# Mutating a nanobody against Rpo5

The target is DNA-directed RNA polymerase subunit Rpo5 from Thermoproteaceae.

Target sequence: MSSGGRRRKTEERFRRILEHEYMPKAEIVPKEEVKEILRQLNAKVFQLPWIRASDPLARAIGAKPGNVIRIIRKSDTAGEFVTYRFVVPG

Starting nanobody, numbered sequentially: QWQLVESGGGLVQAGGSLRLSCTASGFTLSDGMNGWYRQTAGNEREWVAFIFGDDVTDYADSVKGRFTISRDNAKNTVYLQMNSLKPEDTAVYYCATRFYSDPDKESWGQGTPVTVSS

A model of the two together, with the target as the first chain:
């Protein structure tokens, strides 16, 4: 009983660090803004990279199939950059 | 194991209509985005239409208003209704499914030729 507690606390700390470092910010893009983004990219919405509605990031912001989400990522060398994903079923 | 089989192609005069069918076996069509593509000799395969989810559809500009994609989930079959056909629609038509669970994996049919004579 006593030996298991120390190992679990260490593992939990590593898990929290990884979750914090690798949890990007995201938001649902309004429909009119989606039109402008796609025009600038010269792309159809389905040609964006996909994310499933069950993905923890999509769930956290309440995104549904058919939404486009904006994901803000940090880079050690380039600062912040923005990517878009199309939310698909599943 | 996974298969898509197209049918319904053939020779038709300009102004005519054809309905293409694509039946899946080994997987369920509604687990992915379903599409039709076409290819002429010496050219890259061109997207024609997609159906997404239950009823979201989109079309290439060249076929809008003339072609309709639909899916019958009970028959595990996706259709392309092609109306007001033009000689420029002559191609081999392929159906494809891009899976929501693994977007890098696609399943393609072998194609069905369509010839539209003037």
């Amino acid at each position: 009983m006593s030996s298991g507690g120390r190992r679990r606390k260490t593992e939990e700390r590593f898990r929290r660090i990884l979750e914090h470092e690798y949890m990007p910010k995201a938001e649902i893009v309004p429909k009119e803004e989606v039109k402008e983004i796609l025009r600038q990219l010269n792309a159809k919405v389905f040609q964006l990279p996909w994310i499933r509605a069950s993905d923890p990031l999509a769930r956290a912001i309440g995104a549904k199939p058919g939404n486009v989400i904006r994901i803000i990522r940090k880079s050690d060398t380039a600062g912040e950059f923005v990517t878009y994903r199309f939310v698909v079923p599943g | 194991q996974w298969q898509l089989v197209e049918s319904g192609g053939g020779l038709v005069q300009a102004g005519g209509s054809l309905r293409l069918s694509c039946t899946a076996s080994g997987f369920t069509l509604s687990d992915g985005m379903n599409g039709w593509y076409r290819q002429t000799a010496g050219n890259e395969r061109e997207w024609v239409a997609f159906i997404f989810g239950d009823d979201v559809t989109d079309y290439a500009d060249s076929v809008k208003g003339r072609f309709t994609i639909s899916r019958d989930n009970a028959k595990n079959t996706v259709y392309l209704q092609m109306n007001s056909l033009k000689p420029e629609d002559t191609a081999v038509y392929y159906c494809a499914t891009r899976f929501y669970s693994d977007p890098d994996k696609e399943s393609w049919g072998q194609g069905t030729p369509v010839t539209v004579s003037s």

Every structure and binding effect described here is computed rather than measured.

## Trial 1: p.Phe52Leu and p.Phe99Arg

What happens when two binder phenylalanines become leucine and arginine? Predicted affinity increases greatly. In CDR2, Leu52 trades target Pro65 and Gly66 for Val88 while keeping Phe86 and Pro89, and binder Phe50 gains target Phe86. CDR3 position 99 only grazes target Trp50 either way. The smaller Leu52 may fit this nonpolar patch better, though neither mutation is tested alone. Both enter the parent sequence.

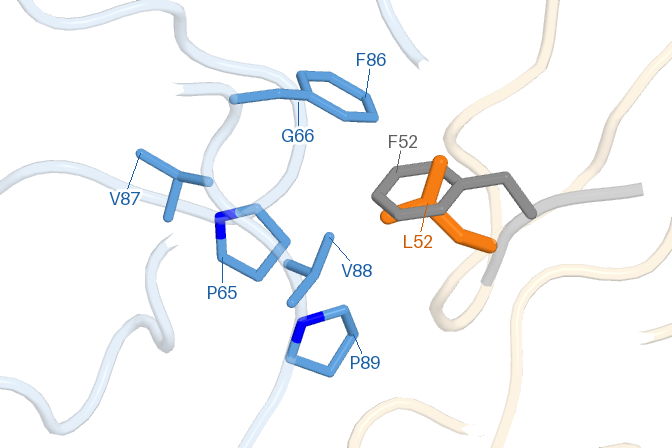
Binder p.Phe52Leu, old side chain gray and new orange, with target residues including Phe86, Val88 and Pro89 in blue. Each close-up shows one of several predicted models, with close polar atoms joined by dashes; a bond that most other predictions lack is treated as absent in the text.

## Trial 2: p.Arg98Thr and p.Ser101Phe

What if CDR3 loses a charge and gains a ring? Predicted affinity holds about steady, and the parent sequence stays. Binder Arg98's packing on target Trp50 and hydrogen bond to the Phe46 backbone disappear. In a different pose, Phe101 meets target Val45, Phe46 and Phe86, perhaps compensating.

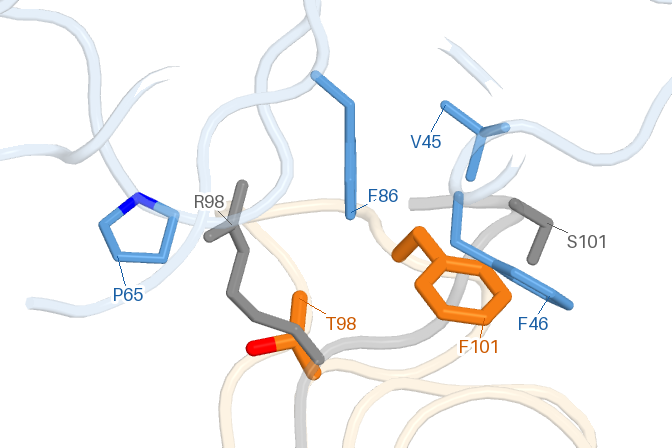
Mutations p.Arg98Thr and p.Ser101Phe near target Phe46, Pro65 and Phe86, with the old binder overlaid on the new pose.

## Trial 3: p.Tyr100Glu and p.Pro103Leu

How do glutamate and leucine fare in CDR3? Predicted affinity decreases. Binder Tyr100 lies against target Trp50, Arg52, Val88 and Pro89, and binder Pro103 against Trp50. Their replacements sit by target Val45 and Phe46 in another pose. A carboxylate may substitute poorly for a broad ring.

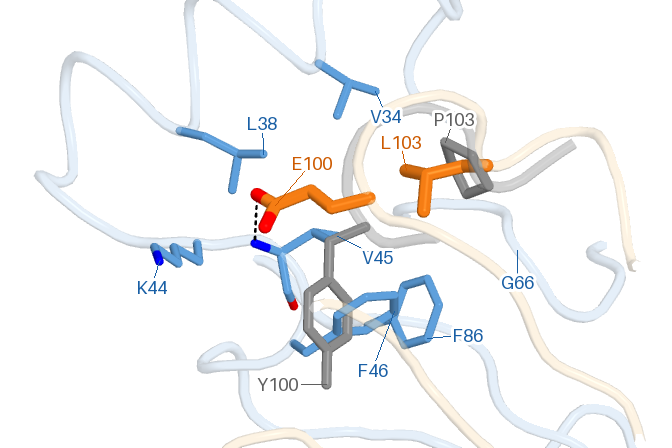
Mutations p.Tyr100Glu and p.Pro103Leu in the new pose, near target Lys44, Val45 and Phe46.

## Trial 4: p.Arg98Tyr and p.Tyr100Phe

What if binder position 100 sheds only its hydroxyl while 98 turns aromatic? The pair decreases predicted affinity. The binder repositions, putting Tyr98 on target Pro65 and Phe100 on target Val45, Phe46 and Phe86. Losing Arg98's hydrogen bond seems an incomplete explanation, since trial 2 tolerates that.

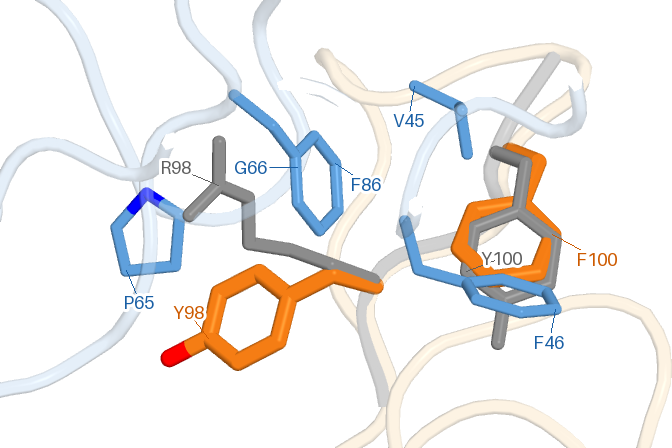
Mutations p.Arg98Tyr and p.Tyr100Phe in the new pose, beside target Phe46, Pro65 and Phe86.

## Trial 5: p.Gly53Asp and p.Pro103Gln

What do polar side chains do in place of the binder's glycine and proline? Predicted affinity decreases sharply. The pose changes: CDR2 position 53 leaves the edge of target Pro89 for Phe46, and 103 exchanges target Trp50 for a hydrogen bond to the Val29 backbone. Glycine's flexibility and proline's rigidity may help shape these loops.

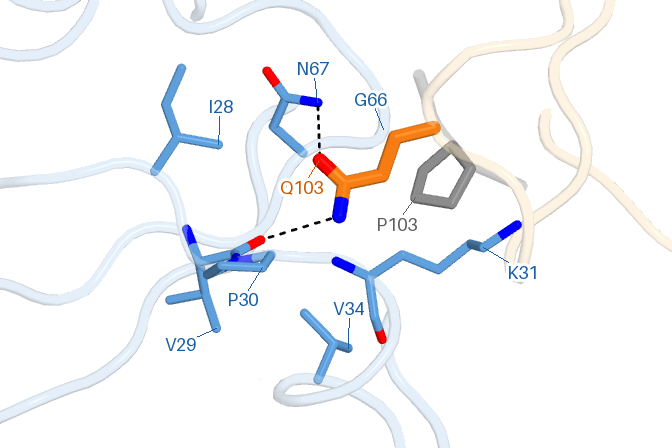
Mutation p.Pro103Gln in the new pose, near target Val29 and Pro30.

## Trial 6: p.Val56Asn and p.Tyr100Trp

How about an amide in CDR2 and a larger ring in CDR3? Predicted affinity decreases. Binder Val56 skims target Pro65 and Gly66, whereas Asn56 lands on Trp50 in a rearranged complex. Binder Trp100 moves to target Val45, Phe46 and Phe86, so it may fit tyrosine's site poorly.

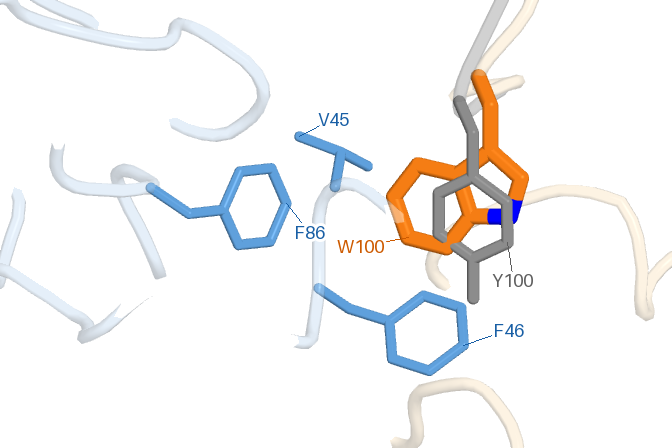
Mutation p.Tyr100Trp in the new pose, with target Val45, Phe46 and Phe86.

## Trial 7: p.Gly53Tyr and p.Val56Leu

What does extra bulk in CDR2 bring? It brings a large decrease in predicted affinity. Binder Tyr53 meets target Pro65 and Pro89 and hydrogen-bonds to the Pro65 backbone, but Leu56 finds no lasting partner. Binder Phe50 loses target Phe86, and Leu52 loses target Val88 and Pro89, suggesting that the added bulk displaces useful neighbours.

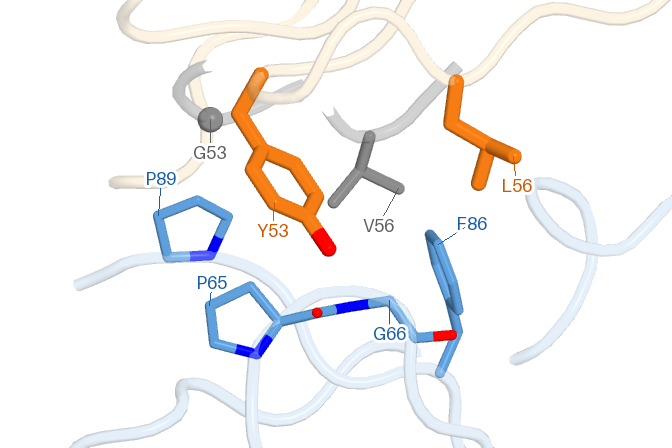
Mutations p.Gly53Tyr and p.Val56Leu beside target Pro65, Phe86 and Pro89.

## Trial 8: p.Arg98Tyr and p.Tyr100Val

What if CDR3 carries tyrosine at 98 and valine at 100? Predicted affinity decreases. Both positions leave target Trp50 as the binder reorients, Tyr98 for target Pro65 and Val100 for target Val45. Valine probably cannot cover the surface that tyrosine spans.

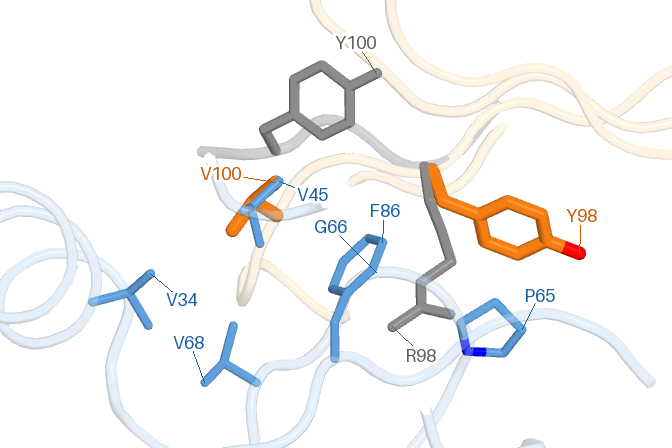
Mutations p.Arg98Tyr and p.Tyr100Val in the new pose, near target Val45 and Pro65.

## Trial 9: p.Met33Trp and p.Leu52Phe

How does the binder take tryptophan in CDR1 with phenylalanine restored at 52? Predicted affinity decreases steeply. In the parent sequence, flexible Met33 rests against target Phe46 and Trp50. The variant cannot be placed reliably, so its contacts offer no explanation.

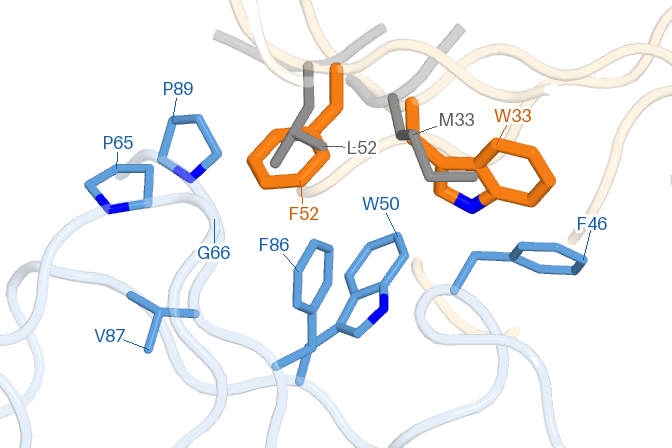
Mutations p.Met33Trp and p.Leu52Phe with target Phe46, Trp50, Phe86 and Pro89.

## Trial 10: p.Leu52Ile and p.Val56Ile

What do two isoleucines do in CDR2? They increase predicted affinity. Binder Ile52 keeps target Phe86 and Pro89 and swaps Val88 for Pro65. Ile56, one carbon larger than valine, settles onto target Pro65 and Gly66, previously only brushed. Snugger nonpolar packing plausibly explains the gain, and both mutations join the parent sequence.

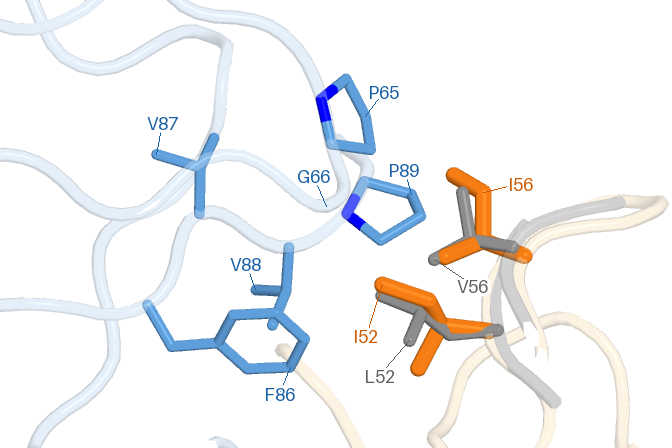
Mutations p.Leu52Ile and p.Val56Ile beside target Pro65, Gly66, Phe86 and Pro89.

## Trial 11: p.Leu29Phe and p.Asp54Arg

What follows from a ring in CDR1 and a charge reversal in CDR2? Predicted affinity decreases greatly. Neither binder position touches the target consistently, before or after, so contacts do not explain the loss.

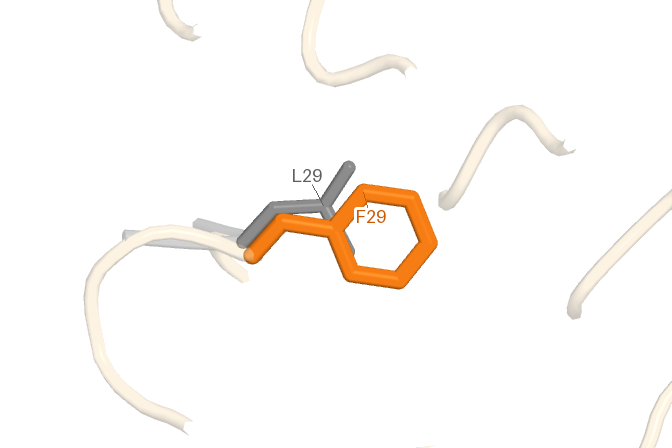
Mutation p.Leu29Phe, with no target residue near enough to draw.

## Trial 12: p.Asp54Arg and p.Pro103Val

And if that reversal comes with valine in CDR3? Predicted affinity decreases. Binder Arg54 still lacks a steady partner, and Val103 meets target Trp50 as proline does. The contacts leave the cause open.

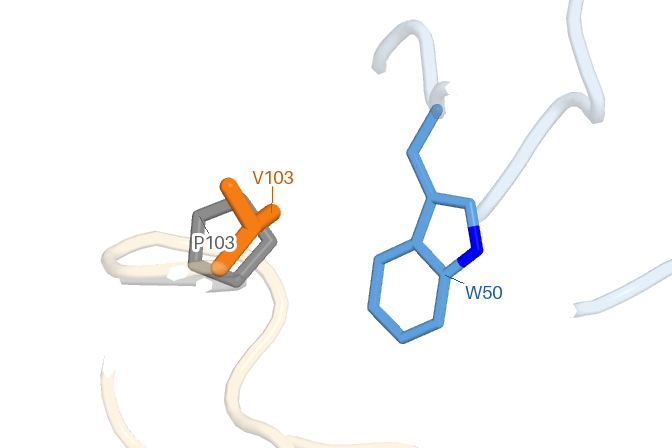
Mutation p.Pro103Val beside target Trp50.

## Trial 13: p.Ile52Leu and p.Tyr100Pro

What if binder position 52 returns to leucine and 100 becomes proline? Predicted affinity decreases sharply. The pose shifts, both positions lose target Pro89, and binder Phe50 loses target Phe86. Pro100 lies on target Val45 and Phe86, away from Trp50. Since leucine serves in an earlier parent sequence, proline is the likelier main cause.

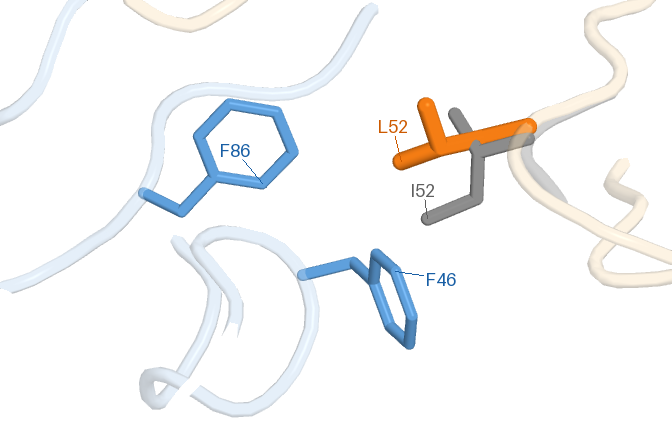
Mutation p.Ile52Leu in the shifted pose, with target Phe46 and Phe86.

## Trial 14: p.Phe50Asn and p.Pro103Ser

How do small polar residues fare at binder positions 50 and 103? They decrease predicted affinity. In CDR2, Phe50 spans target Val45, Phe46 and Phe86, while Asn50 reaches only Phe46. Ser103 retains target Trp50, so the missing ring may matter more.

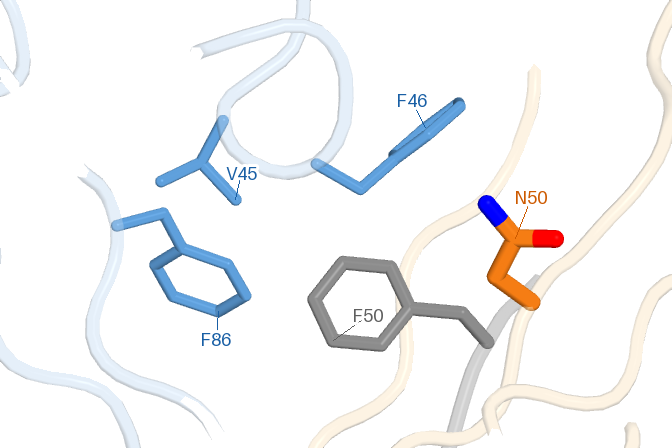
Mutation p.Phe50Asn near target Val45, Phe46 and Phe86.

## Trial 15: p.Ile56Asn and p.Tyr100Trp

What do trial 6's replacements do in this parent sequence? Predicted affinity decreases steeply. The binder again relocates, Asn56 to target Trp50 and Trp100 to target Val45, Phe46 and Phe86. Giving up Ile56's packing on target Pro65 and Gly66 may add to the cost.

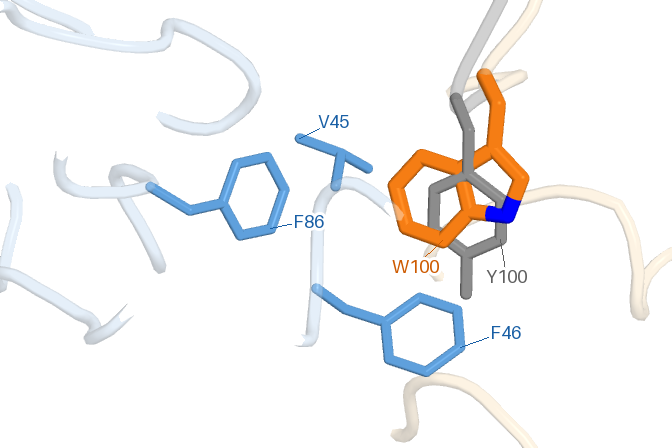
Mutation p.Tyr100Trp in the new pose, beside target Val45, Phe46 and Phe86.

## Trial 16: p.Gly53Tyr and p.Tyr100Phe

What comes of pairing binder Tyr53 with Phe100? A large decrease in predicted affinity follows. Phe100 keeps most of tyrosine's partners. Tyr53 covers target Pro65, Gly66, Phe86 and Pro89 and hydrogen-bonds to the Val87 backbone. Binder Asp58 gains a salt bridge to target Lys44.

However, binder Lys64 nears that same positive charge, Arg98 loses its hydrogen bond, and Phe50 and Ile52 lose target Phe86 and Pro89, respectively. As in trial 7, new contacts seem to come at the expense of better ones.

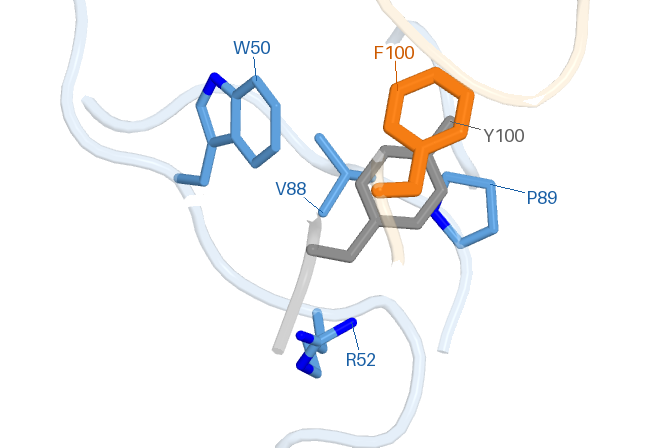
Mutation p.Tyr100Phe with target Trp50, Arg52, Val88 and Pro89.

## Trial 17: p.Phe50Ala and p.Ile56Asp

What about alanine and aspartate in CDR2? Predicted affinity decreases greatly. No dependable pose emerges, so we can only infer that removing a ring and adding a charge spoil the packing around target Phe46 and Pro65.

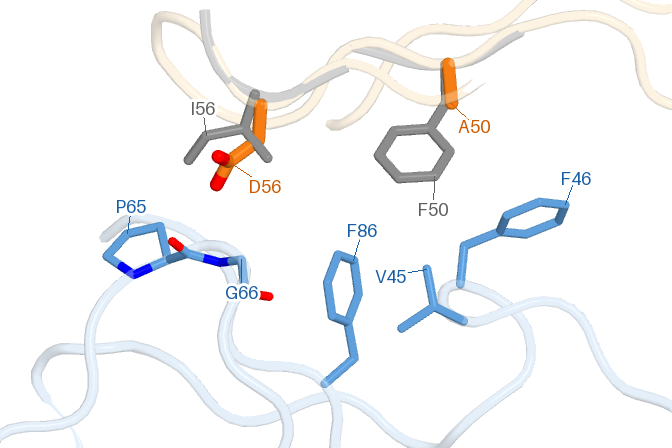
Mutations p.Phe50Ala and p.Ile56Asp laid onto the earlier pose, near target Phe46, Pro65 and Phe86.

## What Rpo5 wants from a binder

The best design comes from trial 10. It carries p.Phe52Ile, p.Val56Ile and p.Phe99Arg relative to the start, with a confidently modelled interface and far higher predicted affinity.

Final sequence: QWQLVESGGGLVQAGGSLRLSCTASGFTLSDGMNGWYRQTAGNEREWVAFIIGDDITDYADSVKGRFTISRDNAKNTVYLQMNSLKPEDTAVYYCATRRYSDPDKESWGQGTPVTVSS

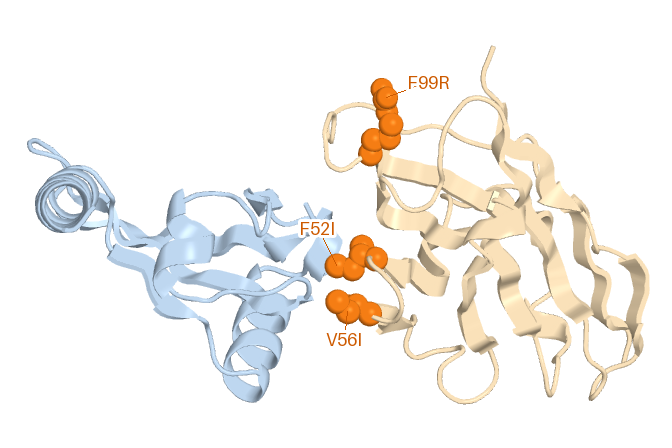
The final complex, target pale blue and binder pale orange, with changed side chains as orange spheres.

The predictions favor medium-sized aliphatic side chains at binder positions 52 and 56, with paired isoleucines best among those tried against target Pro65, Gly66, Phe86 and Pro89. They favor an aromatic ring at binder position 50, joining Met33 and framework Trp47 around target Phe46. In CDR3, they favor Tyr100 and Pro103 against target Trp50, alongside binder Arg98, which also hydrogen-bonds to the target backbone.

They disfavor replacing binder Tyr100, enlarging Gly53, putting arginine at 54, or making 50 or 56 polar. Because every trial pairs two mutations, these single-position preferences remain inferences. Overall, the predictions reward refining the existing nonpolar fit over adding contacts that disturb it.